# Fitting a nanobody to the side of a thioredoxin

Oily side chains, exposed backbone and charges of both signs sit close together on one side of this thioredoxin from Pseudomonadota, where helices meet a beta sheet. A binder here faces a chemical problem: how to cover the nonpolar surface without leaving polar groups stripped of water and short of partners.

The target sequence: MITNLTQENFNSQVAKAPGTHVIRFWASWCKPCTMAQPIFMKVAQAMQAEAHFAEVNIDTQPDLARRFGIRSIPTVVVAKDGEAVDGSMGVVDQGTLKALVKRHLD

The starting nanobody: QVQLVESGGGLVQAGGSLRLSCAASRRFDANFRPAWFRQAPGKEREFVAKIPIFGDKTTYGDSVKGRFTISRDNAEYLVYLQMDSLKPEDTAVYYCAAHDLFGGKSDGGRGYYWGQGTQVTVSS

Residues are numbered sequentially along each chain, not by an antibody scheme. Every structure and outcome here was computed, and none was tested experimentally.

In the starting model, the nanobody's CDR1 loop lay along target residues Arg66 to Gly69. CDR2 set Phe54 between helix and sheet and paired Lys50 with the target's Glu83, while CDR3 rested on the sheet. In each round, a script made one or more changes to the running best, beginning with this design.

Round 1. L101V shortened a CDR3 leucine that lay against the target's Ala84, Val85 and Asp86. The variant was predicted to be a stronger hit than the starting design and became the running best. Val101 touched the same residues, so the contacts alone did not explain the gain. Valine branches close to the backbone and favors an extended chain, which may have suited a loop lying beside a strand.

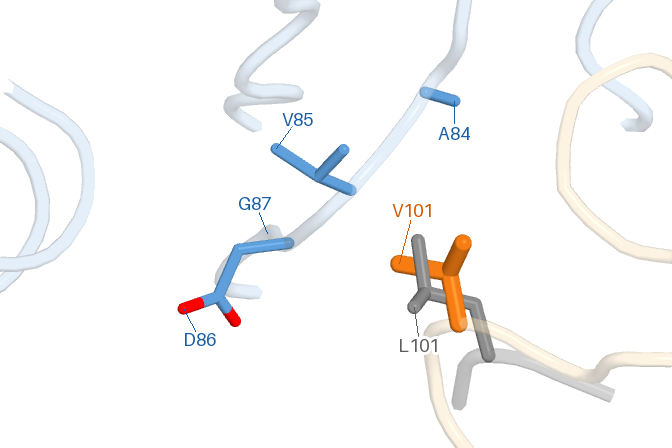
L101V beside target residues Ala84 to Gly87, with the old side chain in gray, the new one in orange and the target in blue. Each close-up shows one of several predicted models, with close polar atoms joined by dashes; a bond that most other predictions lack is treated as absent in the text.

Round 2. D29W put tryptophan in place of a CDR1 aspartate that rested on the target's Phe68 and Gly69. With this variant, binding was expected to fall far below that of the running best, and it was dropped. The model could not place the nanobody reliably. The large, rigid indole may have been hard to accommodate so near the target's backbone.

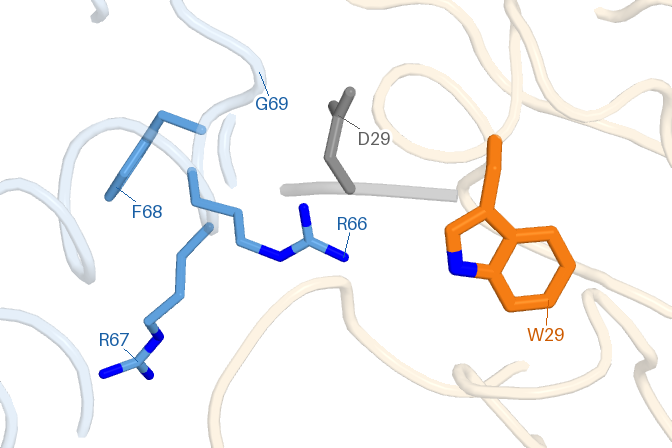
D29W, laid onto the earlier pose, with target residues Arg66 to Gly69.

Round 3. K57T removed the positive charge from a CDR2 lysine with no lasting target contact. Predicted affinity was maintained, and the running best stood. Threonine found no partner either, which suggested that this side chain mostly faced water.

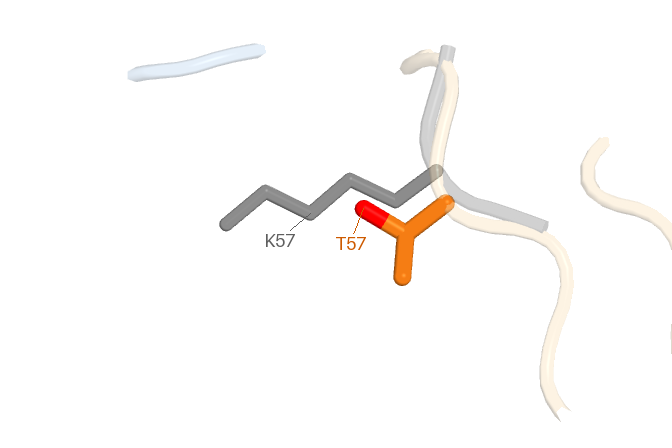
K57T, with no target residue near enough to draw.

Round 4. N31K replaced a CDR1 asparagine that hydrogen-bonded to the backbone of the target's Phe68. Introducing it was predicted to weaken binding greatly, so Asn31 stayed. No dependable arrangement of the complex emerged. Lysine is longer and charged, and bringing its amine toward the nonpolar surface around the target's Phe68 and Val77 would probably have cost hydration with little in return.

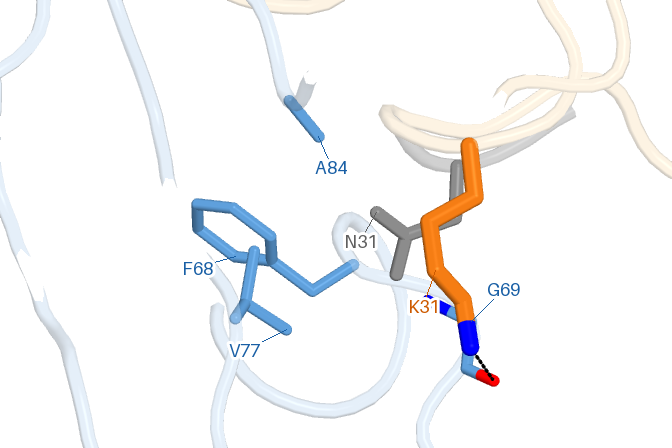
N31K near target residues Phe68, Gly69, Val77 and Ala84.

Round 5. F102I and R110G were made together in CDR3. Phe102 had spread across the target's Thr75, Val77, Gly87, Ser88 and Met89, while Arg110 had no persistent contact. The pair gave a weaker predicted hit than the running best and was set aside. Ile102 reached only Val77 and Gly87, and Gly110 had no steady partner. The nanobody also shifted: its Arg27 lost a hydrogen bond to the backbone of the target's Arg66, and its Phe54 traded contact with Glu83 for Arg67. Poorer coverage of the sheet was a plausible cause, though a glycine could also have loosened the loop.

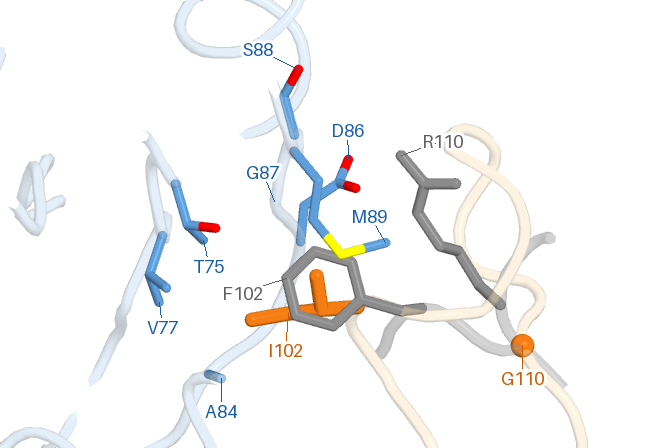
F102I and R110G, with target residues including Thr75, Val77, Asp86, Gly87 and Met89.

Round 6. R26L came with F54W. Arg26, in CDR1, had sat near the target's like-charged Arg71, and Phe54 had nestled among Phe10, Phe68, Ala79, Gly82 and Glu83. Binding was expected to decrease sharply relative to the running best, and neither change was kept. The position of the nanobody became uncertain. Tryptophan may have been too large for the space around Phe54, but this round could not divide the blame.

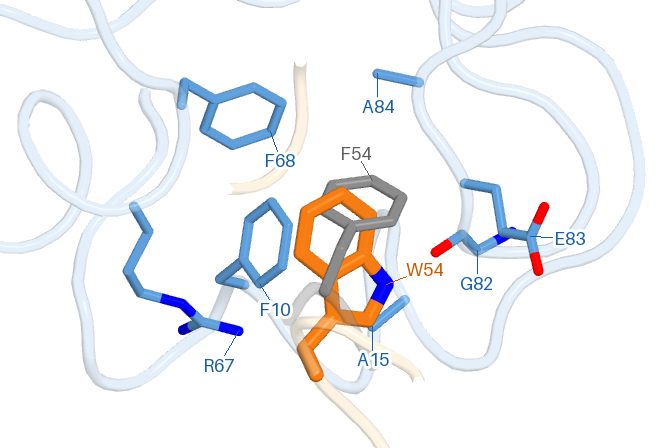
F54W among target residues including Phe10, Ala15, Phe68 and Ala84.

Round 7. G55I added a branched side chain to a CDR2 glycine that only grazed the target's Ala15 and Arg67. Modelled affinity held about level, leaving the running best unchanged. Ile55 settled against Ala15, and the neighboring Phe54 gained a backbone hydrogen bond to the target's Arg67. Perhaps those additions were offset by restricting a backbone that glycine had left flexible.

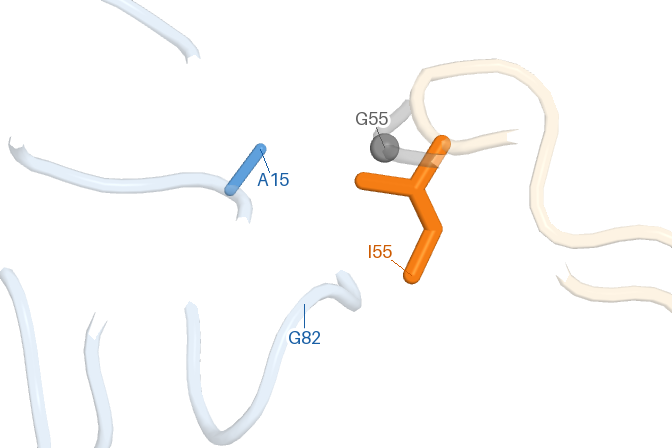
G55I with target residues Ala15 and Gly82.

Round 8. I53V trimmed a methyl group from a CDR2 isoleucine that just brushed the target's Arg67. Binding was predicted to stay about the same, and Ile53 was retained. Valine made the same glancing contact, so the extra carbon had apparently contributed little.

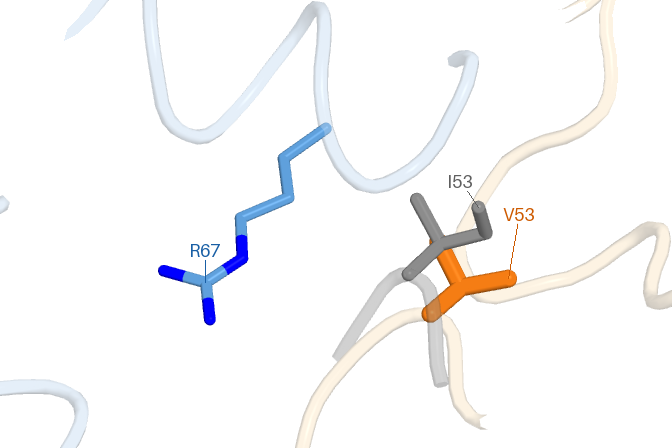
I53V beside the target's Arg67.

Round 9. F54P and F102W altered both interface phenylalanines, the first lodged by the target's Phe10 and Phe68, the second lying over Val77 and Met89. The result was a much weaker predicted hit than the running best and was discarded. No trustworthy pose remained to inspect. Proline removed an aromatic ring and constrained CDR2, while tryptophan demanded more room at CDR3. Either could have been responsible.

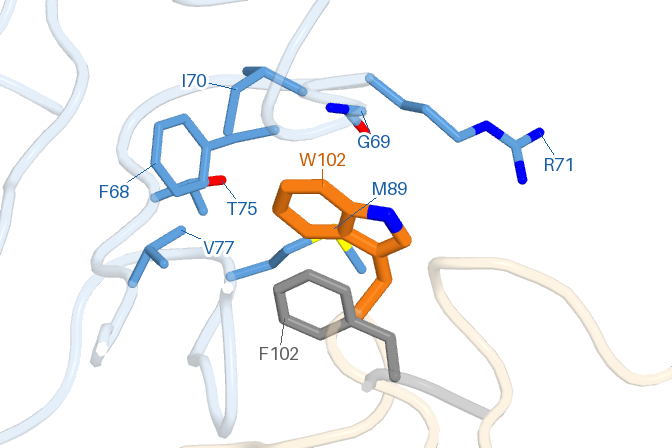
F102W with target residues including Phe68, Arg71, Thr75, Val77 and Met89.

Round 10. R26L was tried alone, removing the CDR1 charge that lay close to the target's Arg71. Binding was expected to decrease relative to the running best, so Arg26 stayed. Leu26 made no regular contact with the target. Relieving an apparent repulsion had not helped, and the contacts did not show why. The loss was smaller than in round 6, suggesting that F54W had done additional harm there.

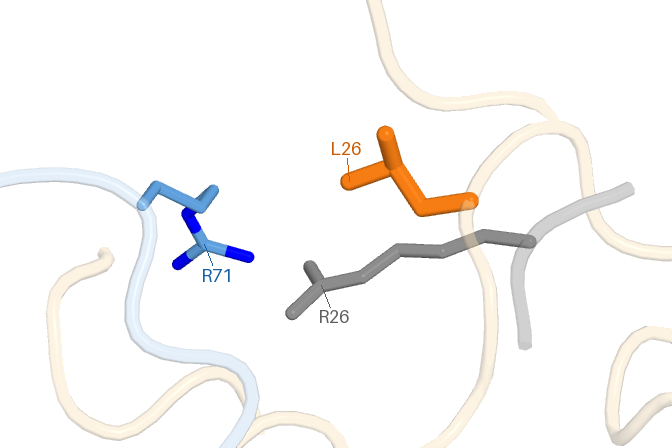
R26L near the target's Arg71.

Round 11. N31T exchanged the CDR1 asparagine, hydrogen-bonded to the backbone of the target's Phe68, for threonine. Predicted affinity increased, and this became the running best. Thr31 kept the hydrogen bond and added close contact with Phe68 and Val77. Unlike the lysine of round 4, threonine is compact and neutral, with a hydroxyl and a methyl side by side. That likely suited a spot where backbone bordered nonpolar side chains.

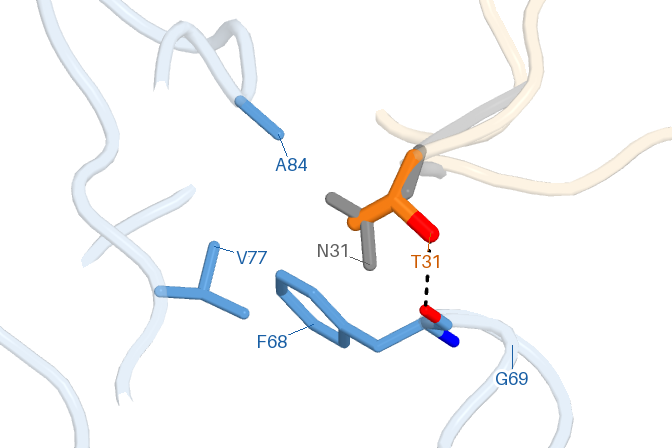
N31T with target residues Phe68, Gly69, Val77 and Ala84.

Round 12. D29V was paired with F102S. Asp29 had leaned on the target's Phe68 and Gly69, and Phe102 had covered the sheet around Val77 and Met89. Together they were predicted to weaken binding severely and were not carried forward. The model gave no convincing placement. A small, polar serine could hardly have covered the same surface as the ring, although the valine's share in the loss remained unknown.

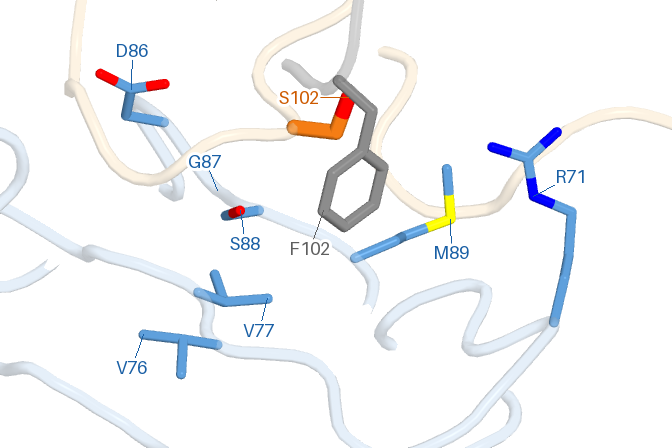
F102S, laid onto the earlier pose, with target residues including Val77, Gly87, Ser88 and Met89.

Round 13. G109D introduced a negative charge at a CDR3 glycine that had no consistent contact with the target. The variant was predicted to be a comparable hit to the running best and did not replace it. Asp109 also stayed clear of the target, where its charge could presumably remain hydrated.

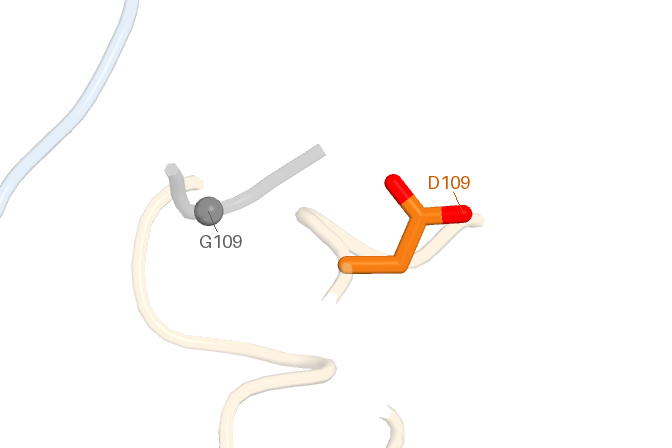
G109D, with the old binder laid onto the new pose and no target residue near enough to draw.

Round 14. V101P and F102A changed adjacent CDR3 residues, which between them had touched the target's strand from Ala84 to Met89, as well as Thr75 and Val77. Binding was expected to drop steeply from the running best, and both were rejected. The complex had no well-defined pose. Proline lacks a backbone NH and could have disturbed the loop's fit along the strand, while alanine gave up the ring, but the effects could not be separated.

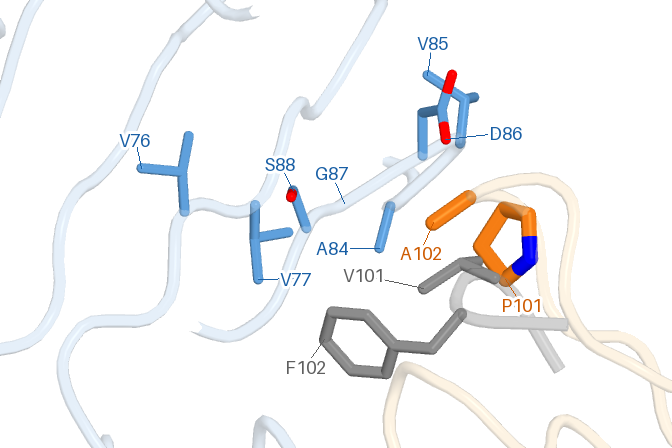
V101P and F102A, laid onto the earlier pose, with target residues Val76, Val77 and Ala84 to Ser88.

Round 15. F102V, made alone, replaced the ring that spanned the target's Thr75, Val77, Gly87, Ser88 and Met89. Computed affinity decreased against the running best, so Phe102 remained. Valine touched only Gly87 and Met89, and a new backbone hydrogen bond between the binder's Val101 and the target's Gly87 did not make up the difference. Being hydrophobic was apparently not enough here. The patch seemed to need the reach of a broad, flat side chain.

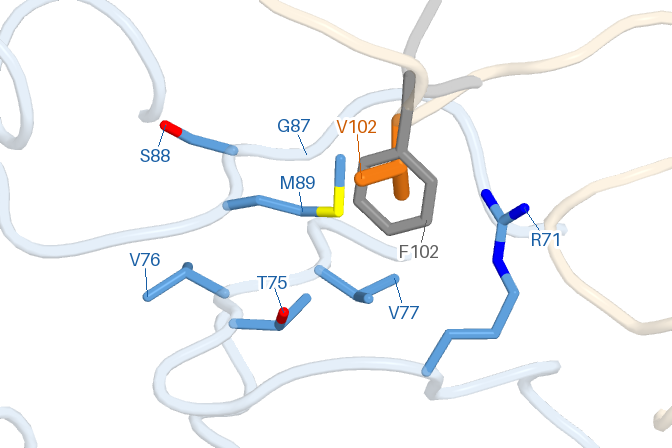
F102V with target residues including Thr75, Val77, Gly87, Ser88 and Met89.

Round 16. D29L was combined with H99Y. Asp29 had rested on the target's Phe68 and Gly69, while His99, in CDR3, had no stable target contact. The pair was predicted to improve binding and became the running best. Leu29 touched Gly69, and Tyr99 had no steady partner. Elsewhere, the binder's Ala30 came to lie against Arg67, its Gly55 formed a backbone hydrogen bond with Gly82, and its Arg27 was no longer close to the like-charged Arg66. Thr31 lost both its hydrogen bond and its packing with Phe68. Leucine may have been easier to shield from water than aspartate without being as bulky as tryptophan, or tyrosine may have steadied CDR3. Neither change could take the credit alone.

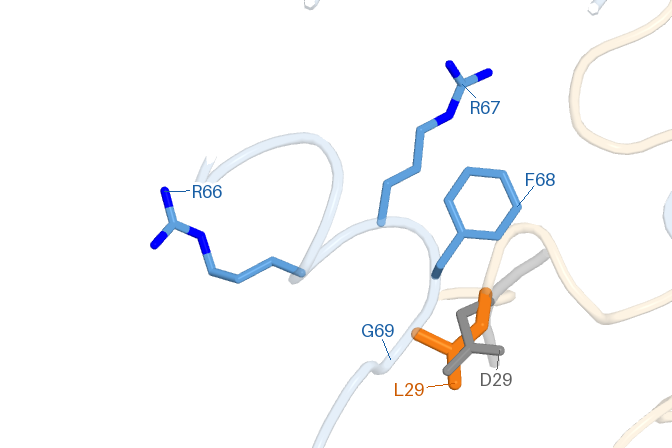
D29L with target residues Arg66 to Gly69.

Round 17. F54Y added a hydroxyl to the CDR2 ring, by then surrounded by the target's Phe10, Ala15, Phe68, Ala79, Gly82, Glu83 and Ala84. This gave a weaker predicted hit than the running best, and Phe54 was kept. Tyr54 hydrogen-bonded to the backbone of Ala84 but no longer packed against Ala79, Glu83 or Ala84. In CDR1, Thr31 recovered its contacts with Phe68 and Leu29 met Arg67, while Ala30 lost its packing there. The bond between Gly55 and the target's Gly82 also disappeared. Making room for the hydroxyl probably unseated the ring, costing more than the new hydrogen bond returned.

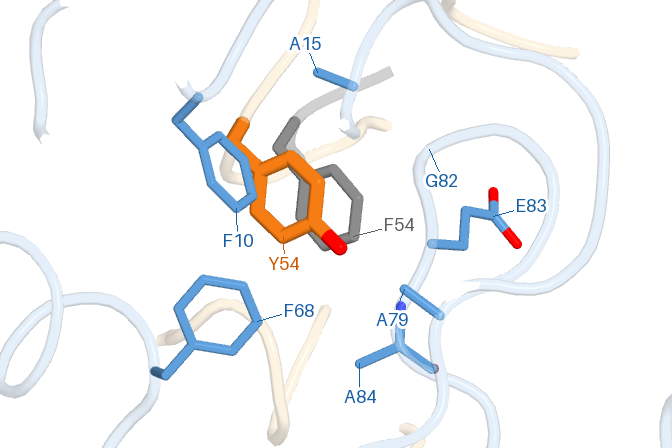
F54Y among target residues Phe10, Ala15, Phe68, Ala79 and Gly82 to Ala84.

Round 18. K57T and G109E changed a CDR2 and a CDR3 position, neither in steady contact with the target. Binding was expected to stay level with the running best, which was retained. Thr57 skimmed the target's Asp81, Glu109 found no partner, and the binder's Arg27 lay near the like-charged Arg67. As in rounds 3 and 13, these positions seemed too peripheral to matter much.

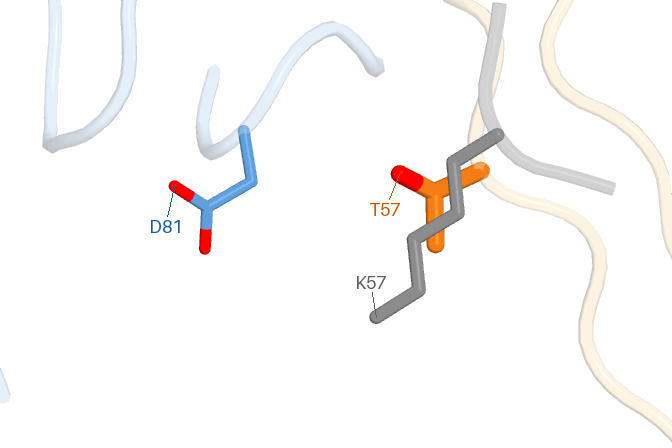
K57T near the target's Asp81.

The best design overall came from round 16 and carried D29L, N31T, H99Y and L101V. It was predicted to bind far better than the starting nanobody, although confidence in its modelled interface was only moderate.

Its sequence: QVQLVESGGGLVQAGGSLRLSCAASRRFLATFRPAWFRQAPGKEREFVAKIPIFGDKTTYGDSVKGRFTISRDNAEYLVYLQMDSLKPEDTAVYYCAAYDVFGGKSDGGRGYYWGQGTQVTVSS

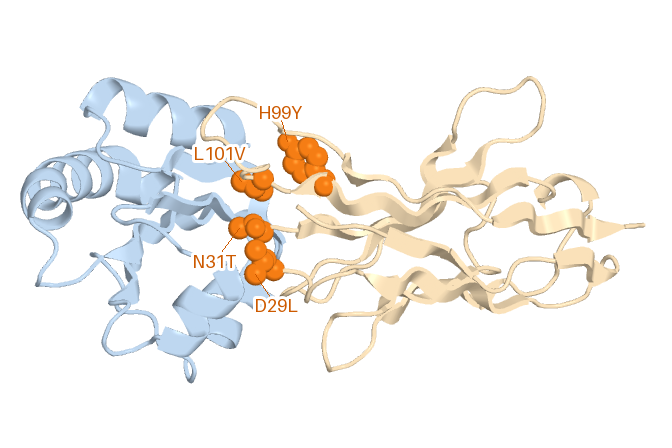
The final complex, with the target in pale blue, the binder in pale orange and side chains that differ from the start as orange spheres.

For this target, the predictions favor a binder anchored by two phenylalanines. Phe54 filled the largely nonpolar space by the target's Phe10, Ala15 and Phe68, and Phe102 covered the sheet around Val77 and Met89. Beside it, position 101 did best with a compact valine along the target's Ala84 to Asp86. In CDR1, the models preferred threonine at 31, though its contacts did not persist, and leucine at 29, tested only together with Tyr99.

Polar contacts framed these anchors in the final model. The binder's Ala30 and Gly55 made backbone hydrogen bonds to Arg67 and Gly82, and its Lys50, Asp56 and Arg110 formed salt bridges with Glu83, Lys16 and Asp86, respectively, though none of those bridges was tested in isolation. Positions 53, 55, 57 and 109 tolerated the changes tried with little predicted effect.

The predictions argue against shrinking the ring at 102, adding a hydroxyl or bulk at 54, placing tryptophan at 29 or lysine at 31, and swapping Arg26 for leucine merely because it lies near another positive charge. On this surface, they favor close-fitting nonpolar side chains over an extra hydrogen bond gained at the expense of that fit.